# Shaping a minibinder against a DUF5615 domain

A tryptophan, with its broad indole ring, occupies one of the loops of a bacterial DUF5615 domain-containing protein. The neighbouring strands and helices mix aliphatic side chains with charged ones. This protein was the target for an 85-residue minibinder.

Target sequence: MRLLIDAQLSGRRIARPLLLDGHDVLALSDRPDLDGLADPGVLALAVAEDRILVTRNSRDFSPLLREWAEAGRAHAGCVLIWTFRGSDYGPIIEGLRRLLAERPEQSAWRDLTIAL

Starting binder sequence: DYLRVVEDVQVVDSDIRFRVIVEVDGQVLGIEIYDMDGNLLSMKFKRLKGDPKRFRHDITASFEGNVYTAVIRRVGDTITIDVYQ

Structure prediction before any mutation:
């Protein structure tokens, strides 16, 4: 599965285990050239690269995702993390593994947002 | 002109709220599931096909093994929304 991991999530602790699972993961924390992207830019990047966006910045992304959906703008899927802290690596990884296994086709994530 | 309908629906004896959206003359349907604190738990959108002024569509969202269905009906300017588990 193709994923985009938002900068507030650890590339080493979150993205690497998913890479080892065989997913194609872009971790913004590993891309200083993409530093400073605003939330609309992060979402646009995820769409342009056909990647499921994974973020803990759920309060800011929720209204943006609703605005996109209401405007008919397609996206490639999003996972919003509400309850886990950024240091809760194990639960985040296991939750992501479960969500991805439930919907193993990339296209099934189009216009879908799910919370962890 | 464009038509935007947003309906908040509370299921009795539920810890969640629904928001059902019909946008732009019924071209887009959405279902959003929130917890009681207003956090977005799940959201699914789809584009409508066919007559935007007369339709019946189901849209389904799920969260943590619970499946919720909105049945949206439109006849002219009248929209009816039923949400169930």
């Amino acid at each position: 599965m193709r994923l985009l991991i938002d900068a507030q999530l650890s590339g080493r602790r979150i993205a690497r285990p998913l890479l080892l699972d065989g997913h194609d993961v872009l971790a913004l924390s590993d891309r200083p050239d993409l530093d400073g992207l605003a939330d609309p830019g992060v979402l646009a990047l995820a769409v342009a690269e056909d990647r499921i966006l994974v973020t803990r910045n759920s309060r800011d992304f929720s209204p943006l995702l609703r605005e996109w959906a209401e405007a008919g703008r397609a996206h490639a899927g999003c996972v919003l993390i509400w309850t886990f802290r950024g240091s809760d690596y194990g639960p985040i990884i296991e939750g992501l593994r479960r969500l991805l296994a439930e919907r193993p086709e990339q296209s099934a994530w189009r216009d879908l947002t799910i919370a962890l | 002109d464009y038509l935007r309908v947003v309906e908040d629906v509370q299921v009795v004896d539920s810890d969640i709220r629904f928001r059902v959206i019909v946008e732009v003359d019924g071209q887009v349907l959405g279902i959003e599931i929130y917890d009681m604190d207003g956090n977005l738990l799940s959201m699914k959108f789809k584009r409508l096909k066919g007559d935007p002024k007369r339709f019946r569509h189901d849209i389904t969202a799920s969260f943590e093994g619970n499946v919720y269905t909105a049945v949206i009906r439109r006849v002219g300017d009248t929209i009816t929304i039923d949400v169930y588990q």

All structures and changes in binding were computed, and none was measured. Each design was made from, and compared with, the best design up to that point, called the parent.

## 1. L3H, S42A and D58T

The predicted outcome of L3H, S42A and D58T was a large gain in binding. The starting binder could not be placed reliably on the target, whereas this design settled into a defined position. Binder Ala42, in strand 4, only grazed target Thr113 and Ile114, while binder His3 in strand 1 and Thr58 in strand 5 made no lasting contact. Removing a hydroxyl at position 42 may have eased the approach to the target strand, but no mutation was tested alone. All three were carried forward.

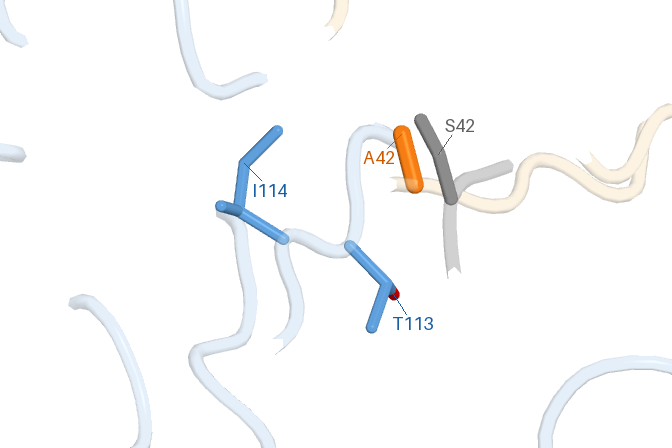
S42A beside target Thr113 and Ile114, with the old side chain gray, the new one orange and target residues blue. Here and below, any dashes link polar atoms that lie close in one sampled model; a bond that most other predictions lack is treated as absent in the text.

## 2. S62Y

The modelled grip of the S62Y variant loosened. Binder Ser62, in strand 5, had hydrogen-bonded to target Glu102 and Arg103; the tyrosine instead lay against target Gly95, Leu99 and Leu116. Binder Lys46, Thr58 and Thr60 picked up contacts, while Val28 and Leu40 lost some. The new packing apparently did not repay the loss of a small hydroxyl group suited to charged partners, and serine was retained.

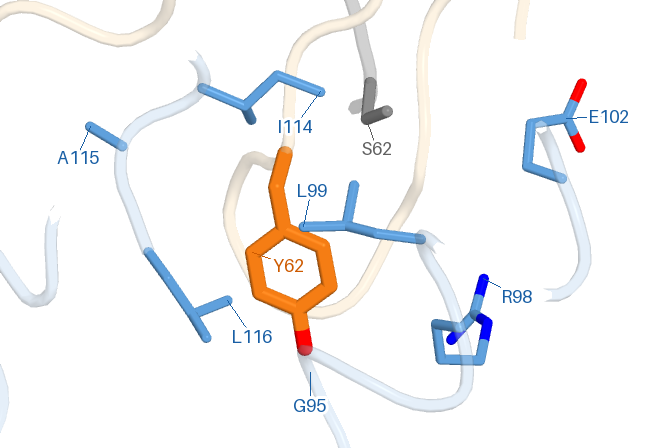
S62Y with target residues including Gly95, Leu99, Glu102 and Leu116.

## 3. F45I

Taken alone, F45I was predicted to bind far less tightly than the parent. Binder Phe45, in strand 4, had rested on Leu65 and Arg66 of a target helix, and with isoleucine no dependable complex emerged. A shorter, β-branched side chain probably could not cover the helix as the flat ring had. The parent was kept.

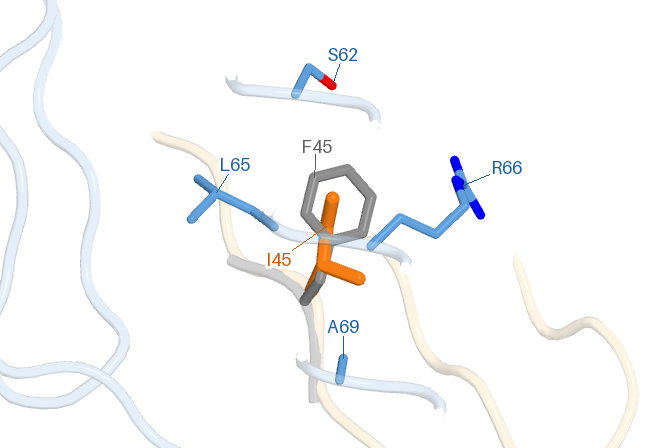
F45I superimposed on the parent's pose, beside target Ser62, Leu65, Arg66 and Ala69.

## 4. L41F

With L41F introduced, the computed affinity fell sharply. This strand 4 position kept its backbone hydrogen bond to target Ala115. Elsewhere, binder Ser62 lost its bond to target Arg103, and binder Asp25 came near the like-charged target Glu70. The rigid ring may have shifted the seating of the binder, with costs paid away from the mutation. Leucine stayed.

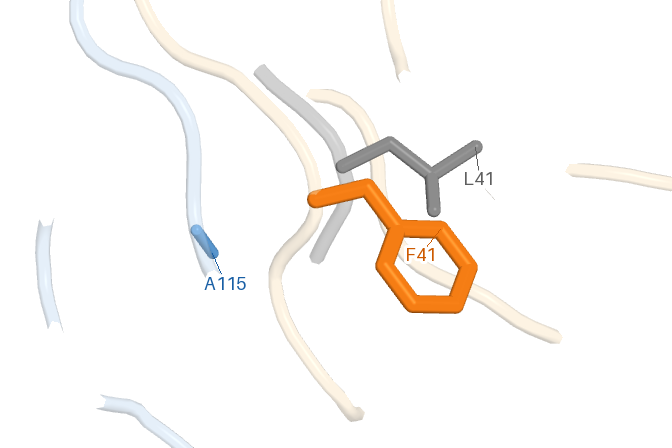
L41F beside target Ala115.

## 5. M43W

The expected outcome of M43W was a large loss of binding. Binder Met43, in strand 4, had packed against target Ser62 and Thr113 and shared a backbone hydrogen bond with the latter. Tryptophan preserved these interactions and also reached target Leu80 and Trp82, but binder Leu40 parted from target Ala115. The indole was perhaps too bulky for a space that flexible methionine could fit. Despite its wider reach, it was not adopted.

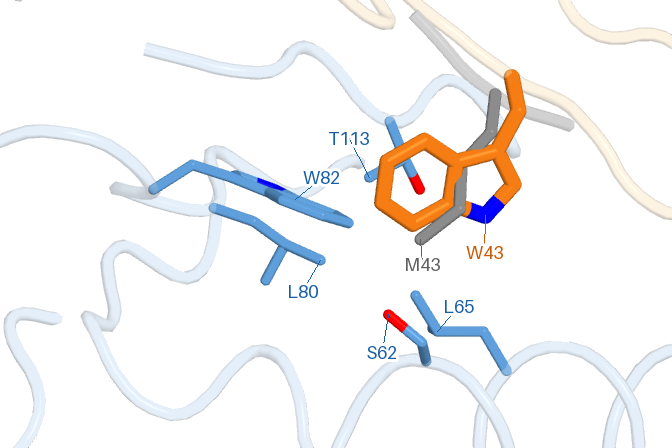
M43W among target Ser62, Leu65, Leu80, Trp82 and Thr113.

## 6. K44H, R47M and T60Y

The predicted grip of the K44H, R47M and T60Y variant loosened greatly. In the parent's strand 4, Lys44 had lain against target Asp111, while Arg47 had touched target Gly72 and hydrogen-bonded to the backbone of target Glu70. Binder Thr60, in strand 5, had bonded to target Arg103. With these polar side chains replaced together, the binder had no reliable placement, and the blame could not be divided. The parent stood.

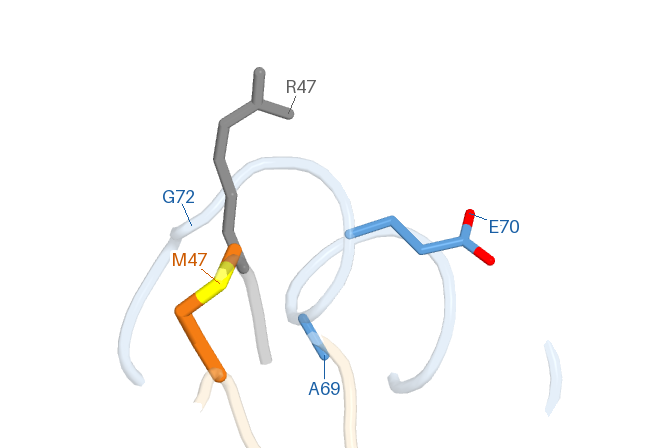
R47M near target Ala69, Glu70 and Gly72.

## 7. E32K

On its own, E32K was predicted to bind more tightly than the parent. Binder Glu32, in strand 3, had made no persistent contact, whereas lysine hydrogen-bonded to target Ser62. Its longer side chain, ending in a hydrogen-bond donor, plausibly reached a hydroxyl that glutamate had not engaged, and the charge reversal may also have helped. Although binder Val28 lost touch with target Ala69, this design became the parent.

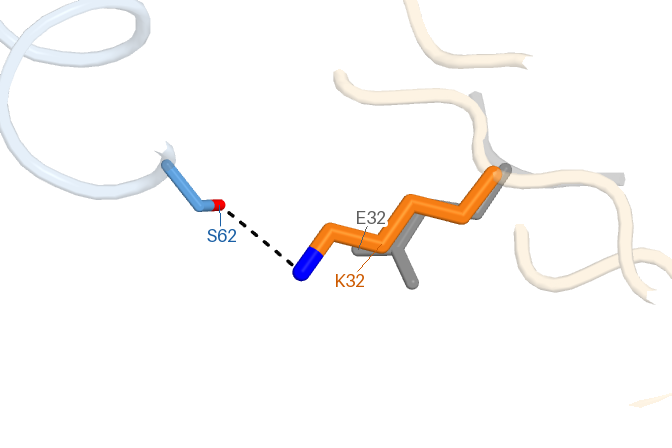
E32K beside target Ser62.

## 8. V28Y

With V28Y introduced, the modelled affinity held steady. Binder Val28, in strand 3, had touched target Glu70, and tyrosine extended that contact along the helix to Arg66 and Ala69. Binder Asp25 gained a salt bridge to target Arg66 and binder Phe45 reached target Ser62, but the hydrogen bond from binder Lys32 disappeared. Gains and losses seemingly cancelled, and the mutation was not kept.

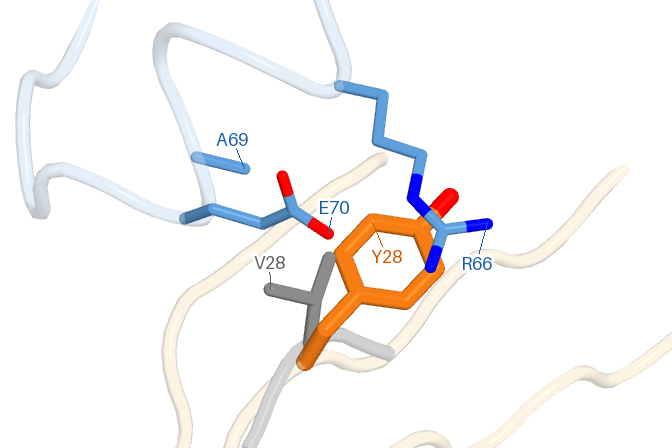
V28Y with target Arg66, Ala69 and Glu70.

## 9. R47K, K49E and V67I

The computed outcome of R47K, K49E and V67I was no real change in binding. Binder Lys47 only brushed the target, lacking arginine's bond to the Glu70 backbone, and binder loop position 49 remained out of steady contact. In strand 6, binder Ile67 touched target Arg103 as well as valine's partner, Glu102. Binder Lys46 met target Asp111, while binder Glu23 lost its salt bridge to target Arg66. Added packing may have offset the polar losses. The parent was retained.

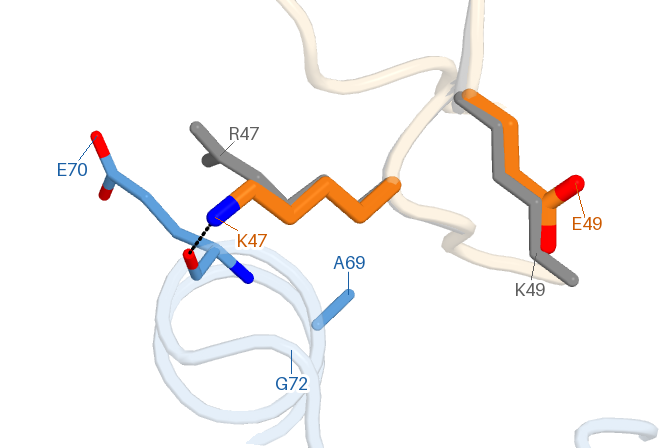
R47K and K49E, shown with target Ala69, Glu70 and Gly72.

## 10. F45V, R47V and S62N

The grip of the F45V, R47V and S62N variant was predicted to loosen severely, and no convincing bound arrangement remained. The mutations removed the ring on target Leu65 and Arg66, the arginine at target Glu70 and Gly72, and the serine bonded to target Glu102 and Arg103. The earlier F45I result suggested that losing the ring could suffice, although this design did not isolate it. None was carried forward.

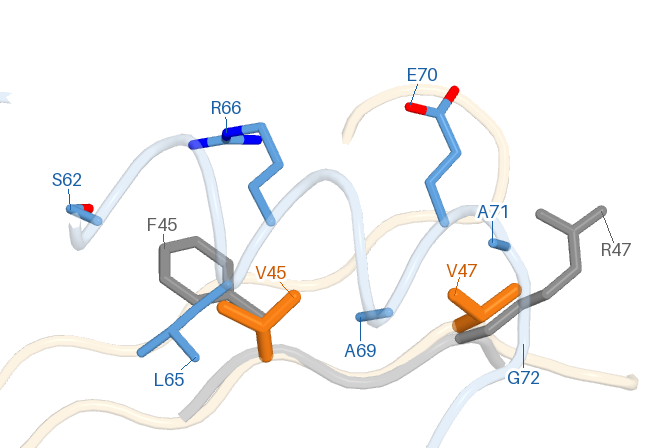
F45V and R47V superimposed on the parent's pose, near target Leu65, Arg66, Glu70 and Gly72.

## 11. A42V, R47K and V67D

Taken together, A42V, R47K and V67D were predicted to weaken binding. Binder Val42 reached target Leu112, binder Tyr34 met target Trp82, and binder Lys47 this time kept the bond to the target Glu70 backbone. Binder Asp67, however, put a negative charge beside target Glu102, where valine had packed, and binder Thr60 and Ser62 both lost their bonds to target Arg103. Repulsion was a plausible but unproven cause, and the design was set aside.

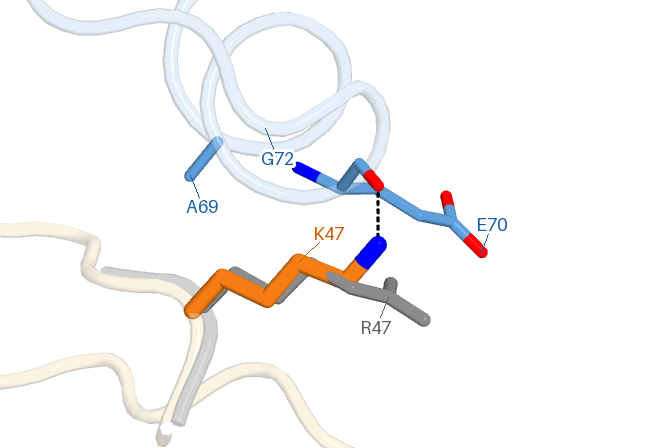
R47K near target Ala69, Glu70 and Gly72.

## 12. L41K

With L41K introduced, the expected affinity stayed level. The backbone hydrogen bond to target Ala115 persisted, and no other contact changed. Binder position 41 thus seemed to act through its main chain, accepting a flexible, charged side chain although it had not accepted phenylalanine. With nothing gained, the parent kept its leucine.

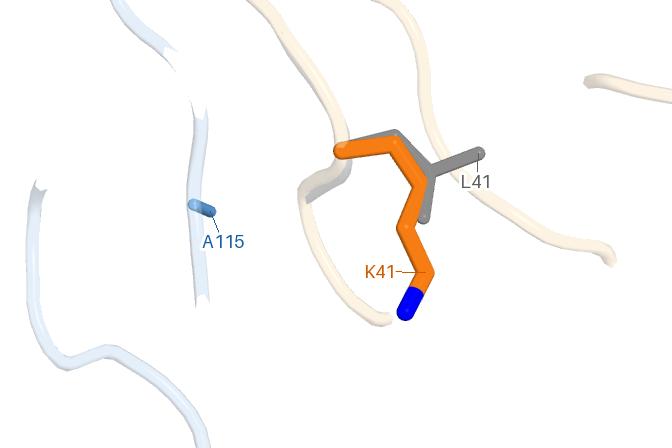
L41K beside target Ala115.

## 13. A61Y

The modelled outcome of A61Y was a loss of binding. Like the alanine it replaced in strand 5, tyrosine scarcely met target Arg103 and Ile114. Binder Val28 regained target Ala69 and binder Thr60 added a backbone bond to target Arg103, but binder Ser62 lost that arginine, and binder Asp25 approached the acidic target Glu70. The extra bulk appeared to rearrange the interface without contributing packing of its own. Alanine remained.

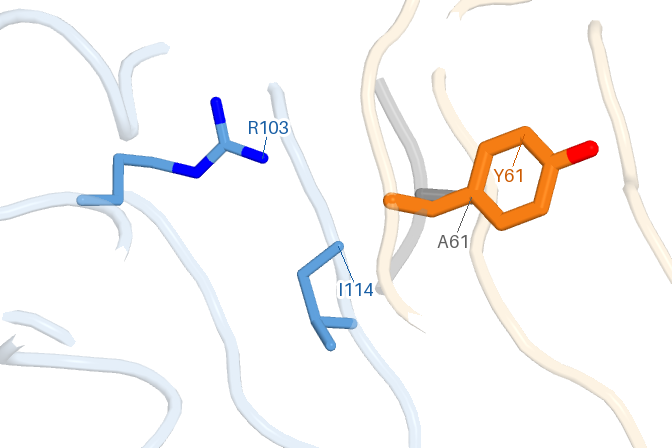
A61Y near target Arg103 and Ile114.

## 14. L40K, M43A and R47D

The computed grip of the L40K, M43A and R47D variant loosened drastically, leaving its position on the target uncertain. Binder Leu40, in the loop before strand 4, had nestled against target Trp82 and Ala115. Lysine put a charge at that nonpolar contact, alanine removed most of binder Met43's side chain, and aspartate could not donate arginine's hydrogen bond to the target Glu70 backbone. Any of these might have contributed, and all were discarded.

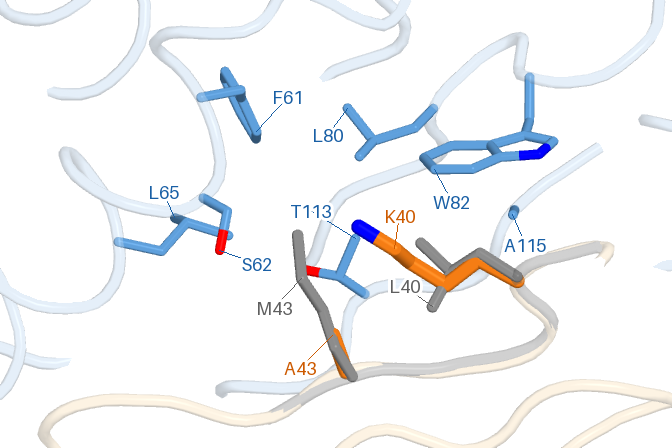
M43A and L40K superimposed on the parent's pose, near target Ser62, Trp82, Thr113 and Ala115.

## 15. K32I, M43T and I59V

The K32I, M43T and I59V design was predicted to bind less tightly than the parent. Binder Ile32 could not form lysine's hydrogen bond to target Ser62. Binder Thr43 kept the backbone bond to target Thr113 but lost methionine's packing, and binder Val59, in strand 5, hardly reached target Leu112, on which isoleucine had rested. Each shorter side chain surrendered an interaction, so the cost may have been shared. The parent was unchanged.

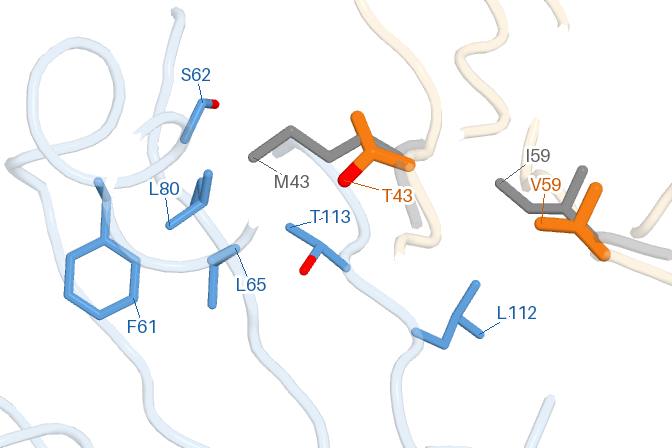
M43T and I59V with target residues including Ser62, Leu112 and Thr113.

## 16. N39M, K44H and G65W

With N39M, K44H and G65W introduced, the predicted affinity fell. In the binder's loops, Met39 packed against target Trp82 and Trp65 against target Arg98, where the former residues had made only glancing contact with the target. Binder His44 stayed on target Asp111 and added a hydrogen bond to its backbone, while binder Met43 reached target Leu65. These added contacts did not explain the loss. The mutations were dropped.

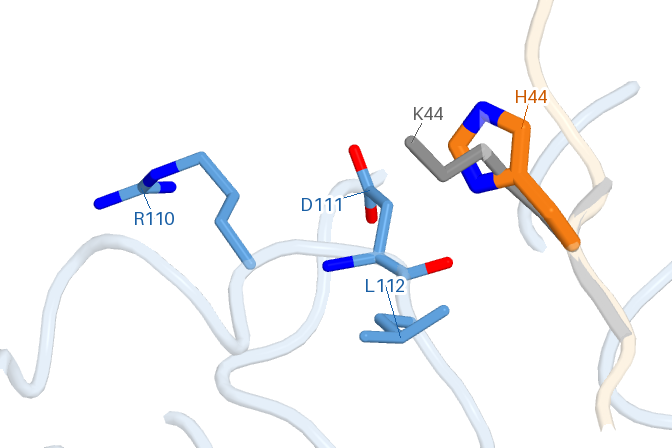
K44H beside target Arg110, Asp111 and Leu112.

## 17. A42L

The expected outcome of A42L was weaker binding. Leucine pressed against target Ile114, which alanine had only skimmed. Binder Val28 and Thr60 gained contacts, but binder Arg47 left target Gly72, binder Ser62 released target Arg103, and binder Val67 left target Glu102. Such scattered losses suggested that the larger side chain acted as a wedge between the proteins. Alanine was retained.

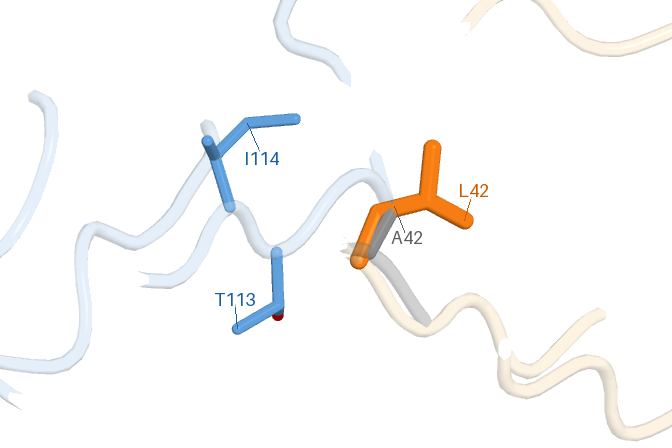
A42L beside target Thr113 and Ile114.

## 18. L40G, M43V and A61G

The modelled grip of the L40G, M43V and A61G variant loosened greatly, and no well-defined complex formed. Glycine at binder position 40 removed the side chain that had covered target Trp82 and Ala115, and valine lacked methionine's reach toward target Ser62. Binder Ala61 had contributed little contact, but glycine there could have destabilized strand 5. The effects could not be separated, and the parent stood.

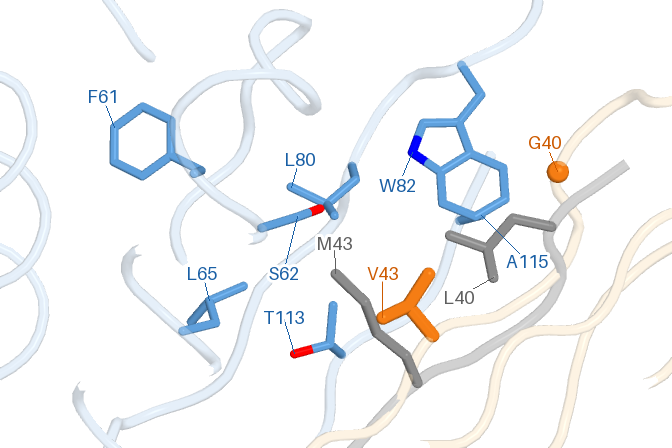
M43V and L40G with target residues including Ser62, Trp82, Thr113 and Ala115.

## 19. V28N, L41Y and F45W

Taken together, V28N, L41Y and F45W were predicted to lower affinity. Each binder position kept its partners: Asn28 met target Glu70, Tyr41 bonded through its backbone to target Ala115, and Trp45 covered target Leu65 and Arg66. However, binder Lys32 lost target Ser62, and binder Leu40 lost target Trp82. A ring at position 41 may again have disturbed the fit, although the other mutations could not be excluded. None was adopted.

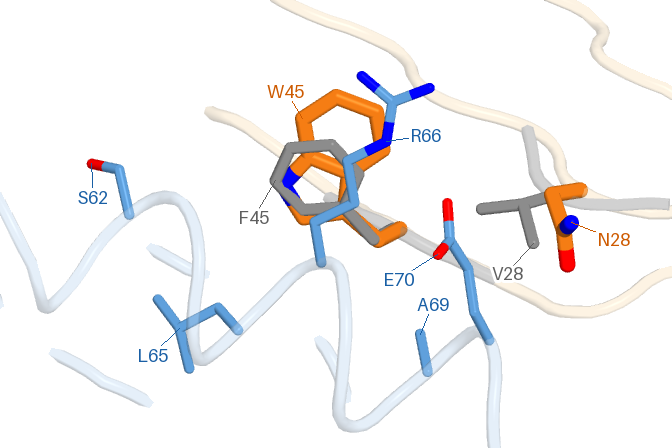
F45W and V28N with target Ser62, Leu65, Arg66, Ala69 and Glu70.

## The resulting binder

The best design overall was design 7, which carried L3H, E32K, S42A and D58T. It was predicted to bind far better than the starting binder, through a confidently modelled interface.

Final binder sequence: DYHRVVEDVQVVDSDIRFRVIVEVDGQVLGIKIYDMDGNLLAMKFKRLKGDPKRFRHTITASFEGNVYTAVIRRVGDTITIDVYQ

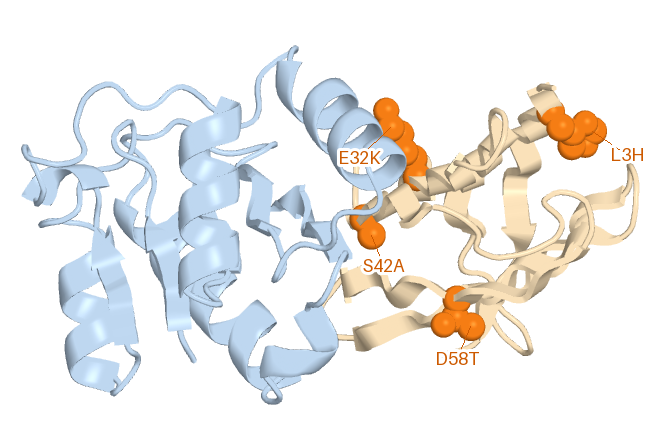
The final complex, with the target pale blue, the binder pale orange and side chains that differ from the start as orange spheres.

## What the target asks of a binder

The predictions favored a binder whose strand 4 paired with the target strand, the backbones of binder residues 41 and 43 bonding to target Ala115 and Thr113. Around this pairing they favored nonpolar side chains of closely matched size: binder Leu40 against target Trp82, a flexible Met43 against target Ser62 and Thr113, and an aromatic Phe45 on target Leu65 and Arg66. Binder Ile59 added packing on target Leu112, as did an uncharged residue 67 on target Glu102. The preferences at positions 43 and 45 rested on single mutations, those at 40, 59 and 67 only on combinations.

Among polar contacts, the predictions favored lysine at binder position 32, reaching target Ser62, and serine at binder position 62, bonding to target Glu102 and Arg103. Every design that lost the serine's bond to Arg103 was expected to bind less well. Binder Glu23, Lys44, Arg47 and Thr60 completed the polar set, although lysine at 47 was tolerated in one combination.

The predictions disfavored bulk at binder positions 42, 61 and 62, an aromatic ring at 41, tryptophan at 43, a β-branched residue at 45 and, less certainly, an acid near target Glu102. Enlarging a side chain often added contacts without improving computed binding, so the fit of the whole interface appeared to matter more than the reach of any one residue.